User: The target is Inhibitor I9 domain-containing protein, from Cryptococcus.

Target sequence: MQINTRPLYALILLVTVSFLAYAYYHFPSTQLVVLDTMPEQNIIVQFKKTSSSDERQKAISELTSKGAKIVSDDHVDSKLMPFITVSYPKSDFSALENQFGGGSHNAINHLEADQEVRIQ

Starting nanobody, numbered sequentially: QVQLQESGGGLVQAGGSLRLSCAASGYISSDFILGWYRQAPGKEREFVAAINYDGETEYADSVKGRFTISRDNAKNTVYLQMNSLKPEDTAVYYCAAFNWRSNAFFYWGQGTQVTVSS

The predicted pose of the binder on its target:
Amino acid sequence: MQINTRPLYALILLVTVSFLAYAYYHFPSTQLVVLDTMPEQNIIVQFKKTSSSDERQKAISELTSKGAKIVSDDHVDSKLMPFITVSYPKSDFSALENQFGGGSHNAINHLEADQEVRIQ
Amino acid sequence: QVQLQESGGGLVQAGGSLRLSCAASGYISSDFILGWYRQAPGKEREFVAAINYDGETEYADSVKGRFTISRDNAKNTVYLQMNSLKPEDTAVYYCAAFNWRSNAFFYWGQGTQVTVSS
């Protein structure tokens, strides 16, 4: 006997979408939880010089899966200083730093919030 | 508190040469990577060349073989020798300093215009 689960998945999806739509229209602050509502900042993601290109690409995928947006990857394979720049909500930086910072990640050495532009 | 001052820009004929200088003042440690970026009108600023304290260099593919970066650590000065210039090298050239150790700050100069006429 094979139980047809397609109606169940459709029902679960419908309920989920309806709940999100309901929360969106009735609780404006709920949009803030689902969407990035804080100003984003540029974060320099410094790679370990010993990390491989494959390890760096995997680390980048981990960052983007957390919602980081690639701003620049021109230096990802740099011999002098391999890094990328990503954009990420300021309010969430500490959580990102705790997960990827401190040197415990196999490819990432350091995360640093980019300071304001120094034009002076 | 690093200040960067570029010089050496100007107008040059295609195929010509130009040498840019950038004097850095303030605190510059051996952790600083010095370099050059450029920005053409309507384009994003792009990497040109970088050099670390030990003299190791890196270049954008578009300038390899034509541009040479060098550094005088005693004078805290970085140079960009630009040879075989092309009209597409026309841009404002910015000196940059990057502190590798504590944070990924880019210190920027005010820029110097390089114009390559065909």

Model: Every structure and binding outcome here is computed, and none is measured.

User: Is the nanobody with alanine 50 to leucine and phenylalanine 106 to proline predicted to bind more strongly?

Model: No, it appears comparable. In a shifted pose, Leu50 in CDR2 reaches target Met81, whereas alanine only grazed Leu80. In CDR3, Pro106 gives up contact with target Phe83, which binder Trp100 picks up. Gains and losses may cancel, and the starting design stays.

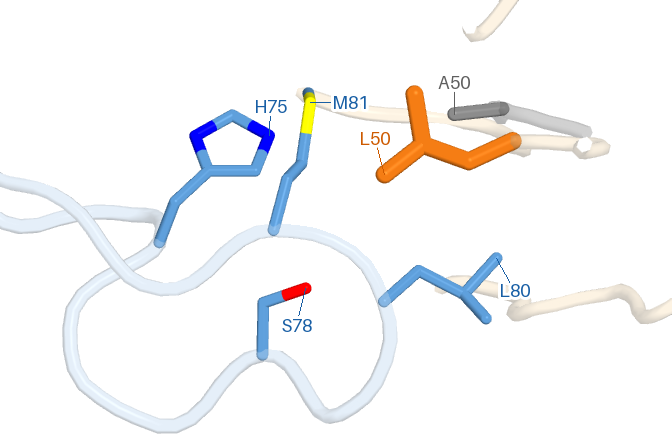
Alanine 50 to leucine near target Leu80 and Met81, with the old side chain gray, the new one orange and target residues blue. Dashes in these pictures mark polar contacts in a single prediction; the text counts only contacts that most of the models share.

User: Is phenylalanine 105 to histidine, in CDR3, a predicted upgrade or downgrade?

Model: Neither; a sideways move, and it is not kept. Phenylalanine rests against target Arg118, while histidine, a polar ring, touches and hydrogen-bonds to Glu112 instead.

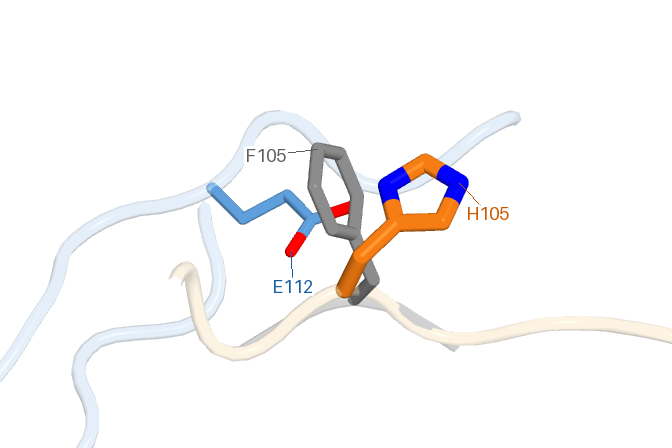
Phenylalanine 105 to histidine beside target Glu112, with the old binder overlaid on the new pose.

User: Does glutamate 58 to leucine, in CDR2, leave predicted binding intact?

Model: No, it impairs it severely. Glu58 hydrogen-bonds to target Ser78 and lies against Leu80. Leucine cannot make that bond, which may be why no reliable binding arrangement emerges.

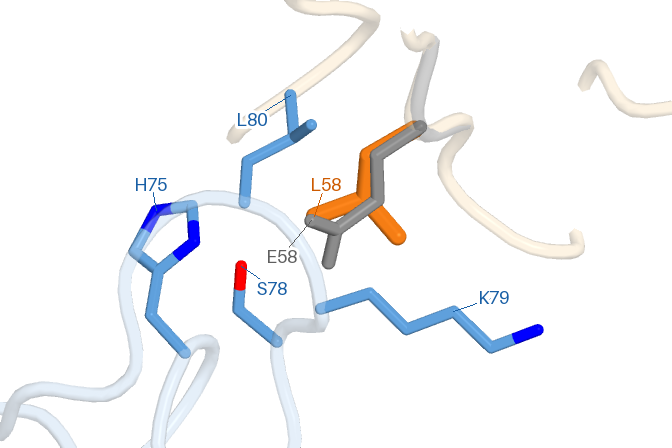
Glutamate 58 to leucine, overlaid on the earlier pose near target Ser78, Lys79 and Leu80.

User: Do glutamate 56 to histidine, phenylalanine 98 to proline and serine 102 to glycine weaken the modelled interaction?

Model: Yes, greatly, leaving the pose uncertain. Glu56 in CDR2 only brushed target Leu80, and Ser102 in CDR3 only His110 and Glu112. Phe98, also in CDR3, sat against target Met81. Losing that ring is a plausible cause, but the replacements cannot be separated.

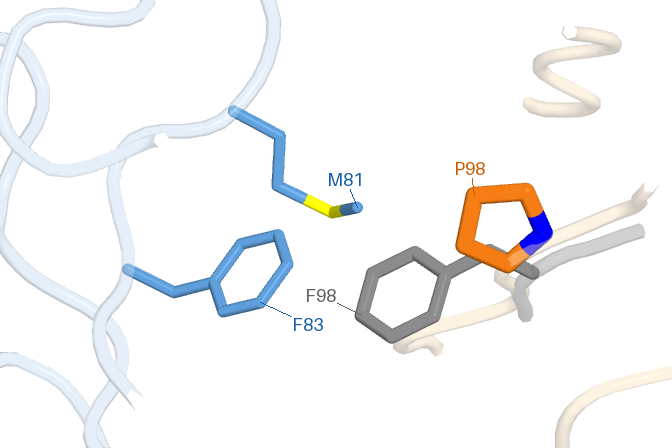
Phenylalanine 98 to proline near target Met81 and Phe83.

User: Is the phenylalanine 98 to tyrosine variant predicted to bind more strongly?

Model: Yes, it appears to, and it becomes the best design so far. The ring still meets target Met81, while the added hydroxyl allows a hydrogen bond to Gln46. Tyrosine seems to suit a spot with both oily and polar neighbors. Binder Tyr107 also reaches target Val117.

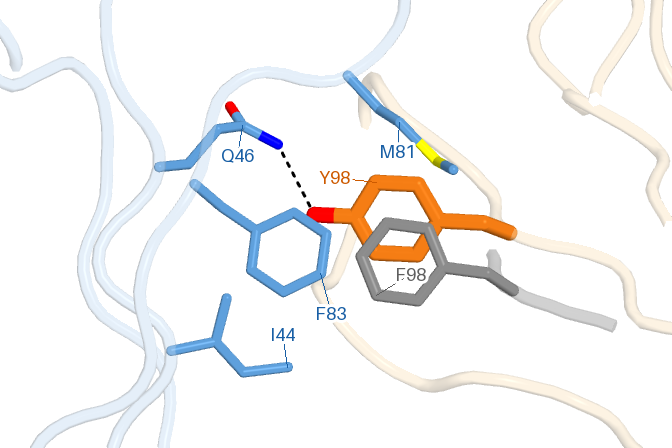
Phenylalanine 98 to tyrosine among target Ile44, Gln46, Met81 and Phe83.

User: For predicted binding, is phenylalanine 105 to asparagine an upgrade or a downgrade?

Model: A downgrade, so Phe105 stays. Its ring now lies against target Glu112 and Gln115. Asparagine hydrogen-bonds to His110 instead, the pose moves, and binder Tyr107 leaves target Val117. Since histidine was tolerated, a ring may matter more here than a hydrogen bond.

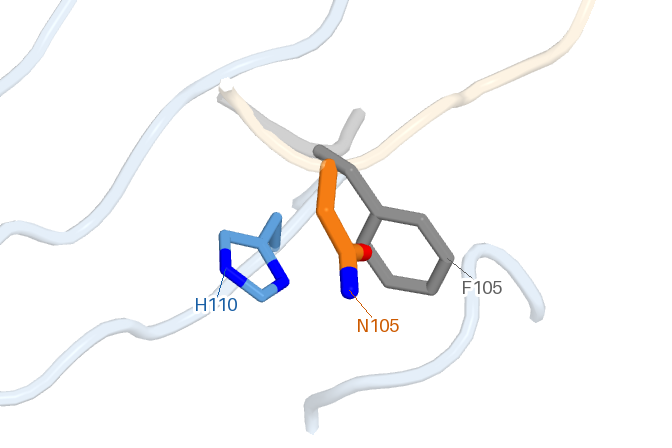
Phenylalanine 105 to asparagine beside target His110, with the old binder overlaid on the new pose.

User: Do isoleucine 33 to valine and alanine 104 to arginine leave modelled binding intact?

Model: Yes, and they improve it, giving the best design so far. Val33 in CDR1 keeps isoleucine's contacts with target Leu80 and Met81. In CDR3, Ala104 touched target Ile44, whereas positively charged Arg104 forms a salt bridge with Glu112. The pose shifts, and binder Tyr98 gains a hydrogen bond to the target's Pro82 backbone, while binder Trp100 loses one to Gln46. The charge pairing may help, but neither replacement is tested alone.

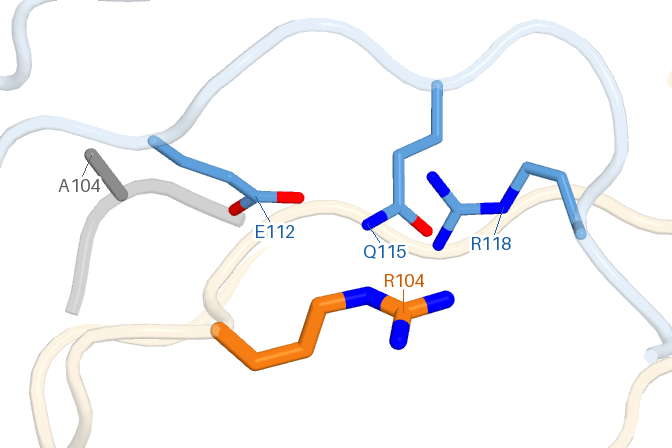
Alanine 104 to arginine near target Glu112, Gln115 and Arg118, with the old binder overlaid on the new pose.

User: Do aspartate 31 to tryptophan, glutamate 58 to tyrosine and tyrosine 98 to valine weaken the predicted interaction?

Model: Yes, sharply, and no dependable pose is found. Asp31 in CDR1 formed a salt bridge with target Lys49. Glu58 hydrogen-bonded to target Ser78 and the backbone of Lys79 and Leu80, and Tyr98 to Gln46 and the Pro82 backbone. Any of these losses could contribute.

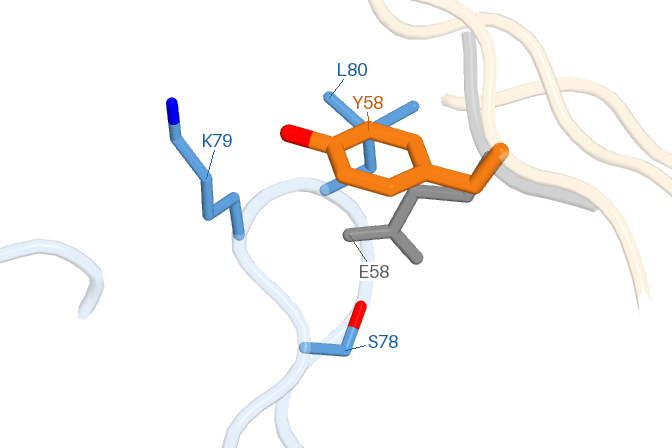
Glutamate 58 to tyrosine, overlaid on the earlier pose near target Ser78, Lys79 and Leu80.

User: Is the variant with glutamate 58 to histidine and tyrosine 107 to tryptophan predicted to bind more strongly?

Model: No, it appears to bind far more weakly, and its placement is unclear. Tyr107 in CDR3 had no lasting target contact, so suspicion falls on position 58, though without proof. Histidine probably cannot mimic a carboxylate accepting hydrogen bonds from the target's Ser78 to Leu80 loop.

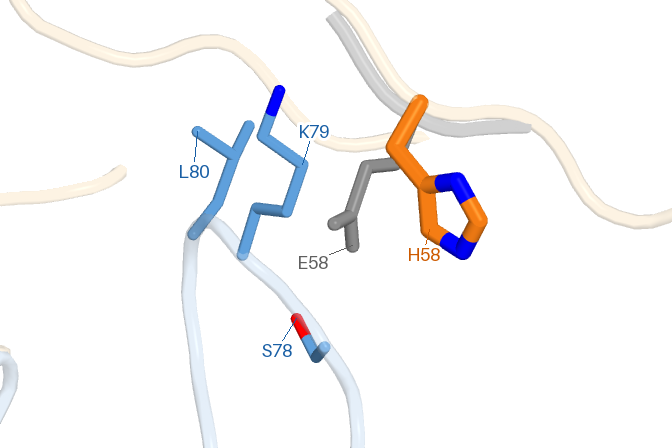
Glutamate 58 to histidine, overlaid on the earlier pose near target Ser78, Lys79 and Leu80.

User: Is glutamate 58 to leucine, with asparagine 103 to aspartate, a predicted upgrade or downgrade?

Model: A downgrade. Leu58 only skims target Ser78 and Leu80, without glutamate's hydrogen bonds. Asp103 in CDR3 loses asparagine's bond to target His110 and brings a negative charge near Glu112. Binder Arg104 also loses its salt bridge, and framework Tyr37 its bond to target His75. Either replacement could contribute.

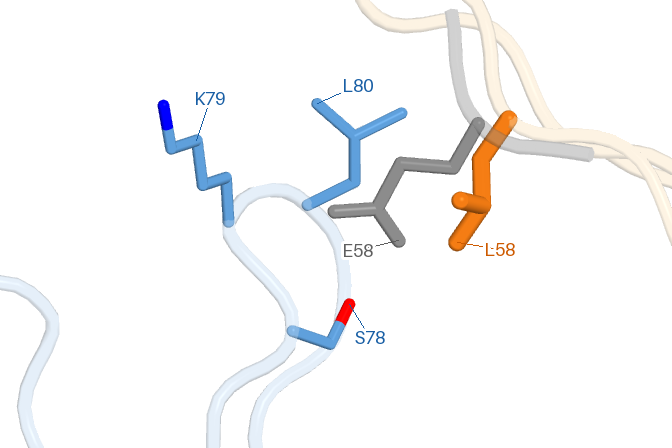
Glutamate 58 to leucine beside target Ser78, Lys79 and Leu80.

User: Does tyrosine 98 to valine alone leave predicted binding intact?

Model: No, it impairs it greatly. Tyrosine spans target Gln46, Met81, Pro82 and Phe83, while short valine reaches only Met81 and forms neither hydrogen bond. Binder Arg104's salt bridge also disappears, suggesting that Tyr98 helps position the rest of CDR3.

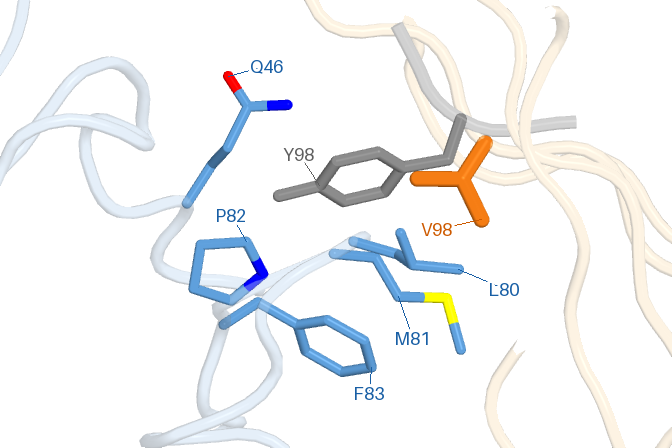
Tyrosine 98 to valine among target Gln46, Met81, Pro82 and Phe83.

User: Does tyrosine 98 to leucine weaken the modelled interaction?

Model: Yes, considerably. Leucine retains only target Phe83, and binder Asn99 and Trp100 lose backbone hydrogen bonds to target Gln46 and Asn109. A larger oily side chain apparently still cannot replace the ring and hydroxyl.

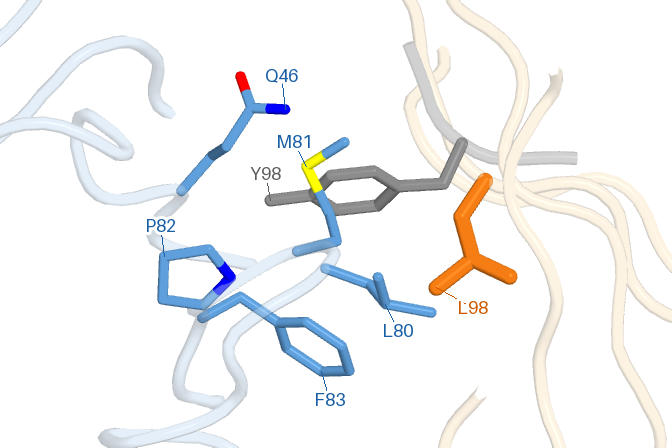
Tyrosine 98 to leucine among target Gln46, Met81, Pro82 and Phe83.

User: Is the variant with asparagine 52 to glycine, tyrosine 53 to tryptophan and tryptophan 100 to tyrosine predicted to bind more strongly?

Model: Yes, it appears to, and it becomes the best design so far. In CDR2, Gly52 largely gives up asparagine's contact with target Leu80, which binder Glu56 now touches. Neither ring at 53 steadily meets the target. In CDR3, Tyr100 keeps tryptophan's contacts with target Gln46 and Lys49 and hydrogen-bonds to the Phe47 backbone, though tryptophan's backbone bonds to Asn109 and His110 go. The new bond may help, but the credit cannot be divided.

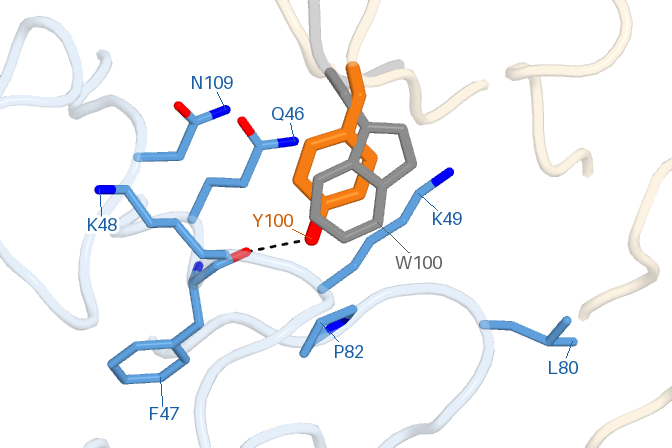
Tryptophan 100 to tyrosine near target Gln46, Phe47, Lys49 and Asn109.

User: Together, are tyrosine 98 to valine, tyrosine 100 to asparagine and phenylalanine 106 to leucine a predicted upgrade or downgrade?

Model: A large downgrade. Val98 again holds only target Met81. Asn100 bonds to target Gln46 but loses the Phe47 backbone and Asn109, while Leu106 keeps Ile44 but leaves Phe83. Valine 98 was already damaging alone, so the others' share is unclear.

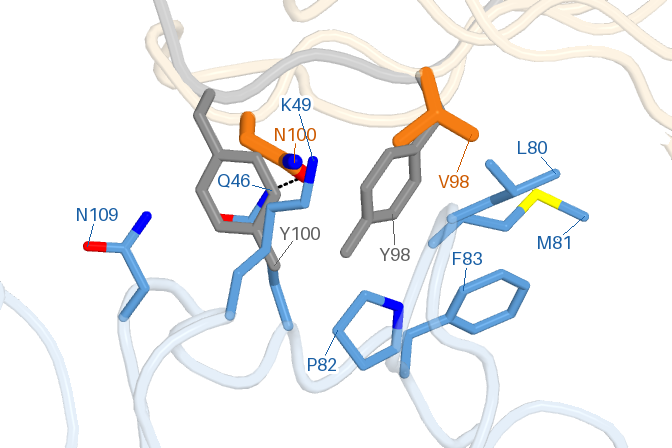
Tyrosine 100 to asparagine and tyrosine 98 to valine near target Gln46, Lys49, Met81 and Phe83.

User: Does phenylalanine 105 to lysine leave modelled binding intact?

Model: No, it impairs it severely, and no convincing pose remains. Phe105 now covers target Ile44, Gln46, His110, Leu111 and Glu112. Flexible, charged lysine probably cannot replace that broad ring surface, even with a negative partner nearby.

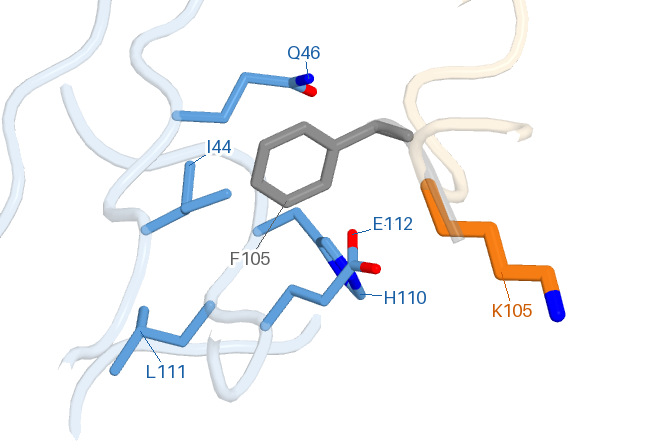
Phenylalanine 105 to lysine among target Ile44, Gln46, His110, Leu111 and Glu112.

User: Do tyrosine 98 to glutamine and tyrosine 100 to glutamate weaken the predicted interaction?

Model: Yes, drastically, with no trustworthy placement. Both rings lay against target Gln46 and bonded to the target's backbone. The new side chains can hydrogen-bond, so polarity alone seems insufficient, although their separate effects are unknown.

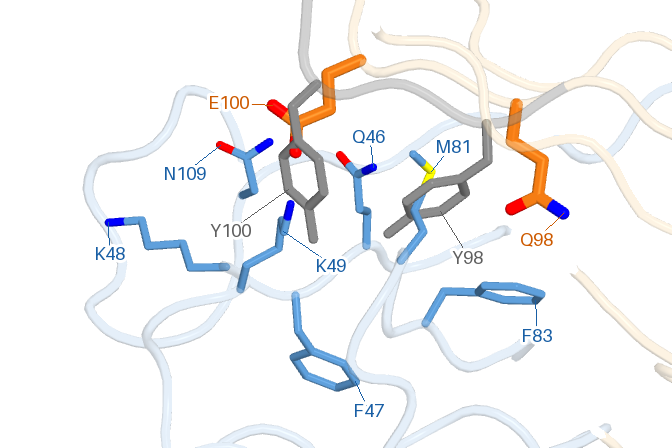
Tyrosine 100 to glutamate and tyrosine 98 to glutamine near target Gln46, Phe47, Lys49 and Met81.

User: Is the variant with phenylalanine 105 to serine and phenylalanine 106 to leucine predicted to bind more strongly?

Model: No, it appears to bind far more weakly. Ser105 hydrogen-bonds to target Gln46 and Glu112 but loses the ring's broad contact, and binder Tyr98 lets go of target Pro82. Leu106 still meets target Ile44 and Phe83, so the missing ring at 105 is the likelier cause.

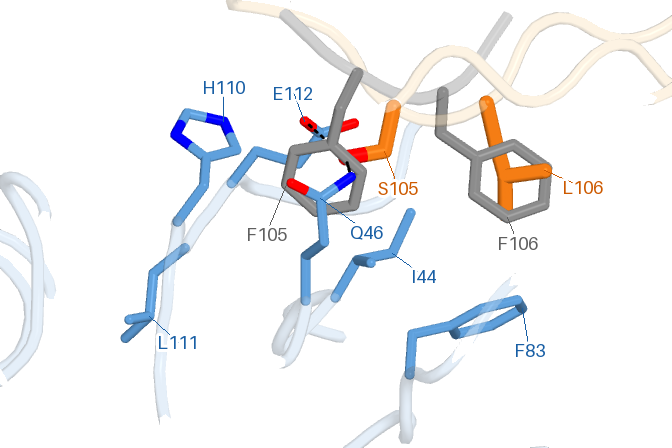
Phenylalanine 105 to serine and phenylalanine 106 to leucine near target Ile44, Gln46, Phe83 and Glu112.

User: Which design is best overall, and what does this target want?

Model: The best carries Val33, Gly52, Trp53, Tyr98, Tyr100 and Arg104. It has a confidently modelled interface and is predicted to bind far better than the start.

Final sequence: QVQLQESGGGLVQAGGSLRLSCAASGYISSDFVLGWYRQAPGKEREFVAAIGWDGETEYADSVKGRFTISRDNAKNTVYLQMNSLKPEDTAVYYCAAYNYRSNRFFYWGQGTQVTVSS

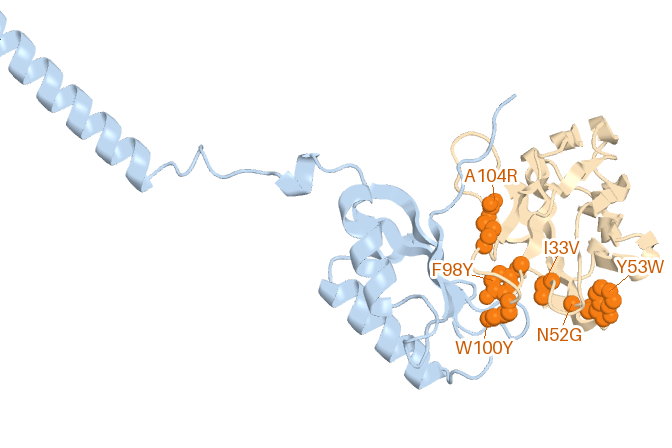
The final complex, with the target pale blue, the binder pale orange and side chains that differ from the start as orange spheres.

The predictions favor an aromatic CDR3 against the target's strands. Tyrosine at 98 has the clearest support, touching target Met81 and Phe83 while bonding to Gln46 and the Pro82 backbone. Position 105 favors a ring, finally phenylalanine over target Ile44 and His110 to Glu112. In CDR2, Glu58 supplies a carboxylate for the target's Ser78 to Leu80 loop.

Tyr100 by the target's Phe47 backbone and Arg104 opposite Glu112 also look suitable, though both arrive with other replacements. Binder Phe106 adds contact with target Ile44 and Phe83, and framework Tyr37 and Phe47 meet target His75 and Met81.

The predictions argue against replacing Glu58, putting aliphatic side chains at 98, or trading the ring at 105 for a flexible or small polar side chain, even one that makes new hydrogen bonds.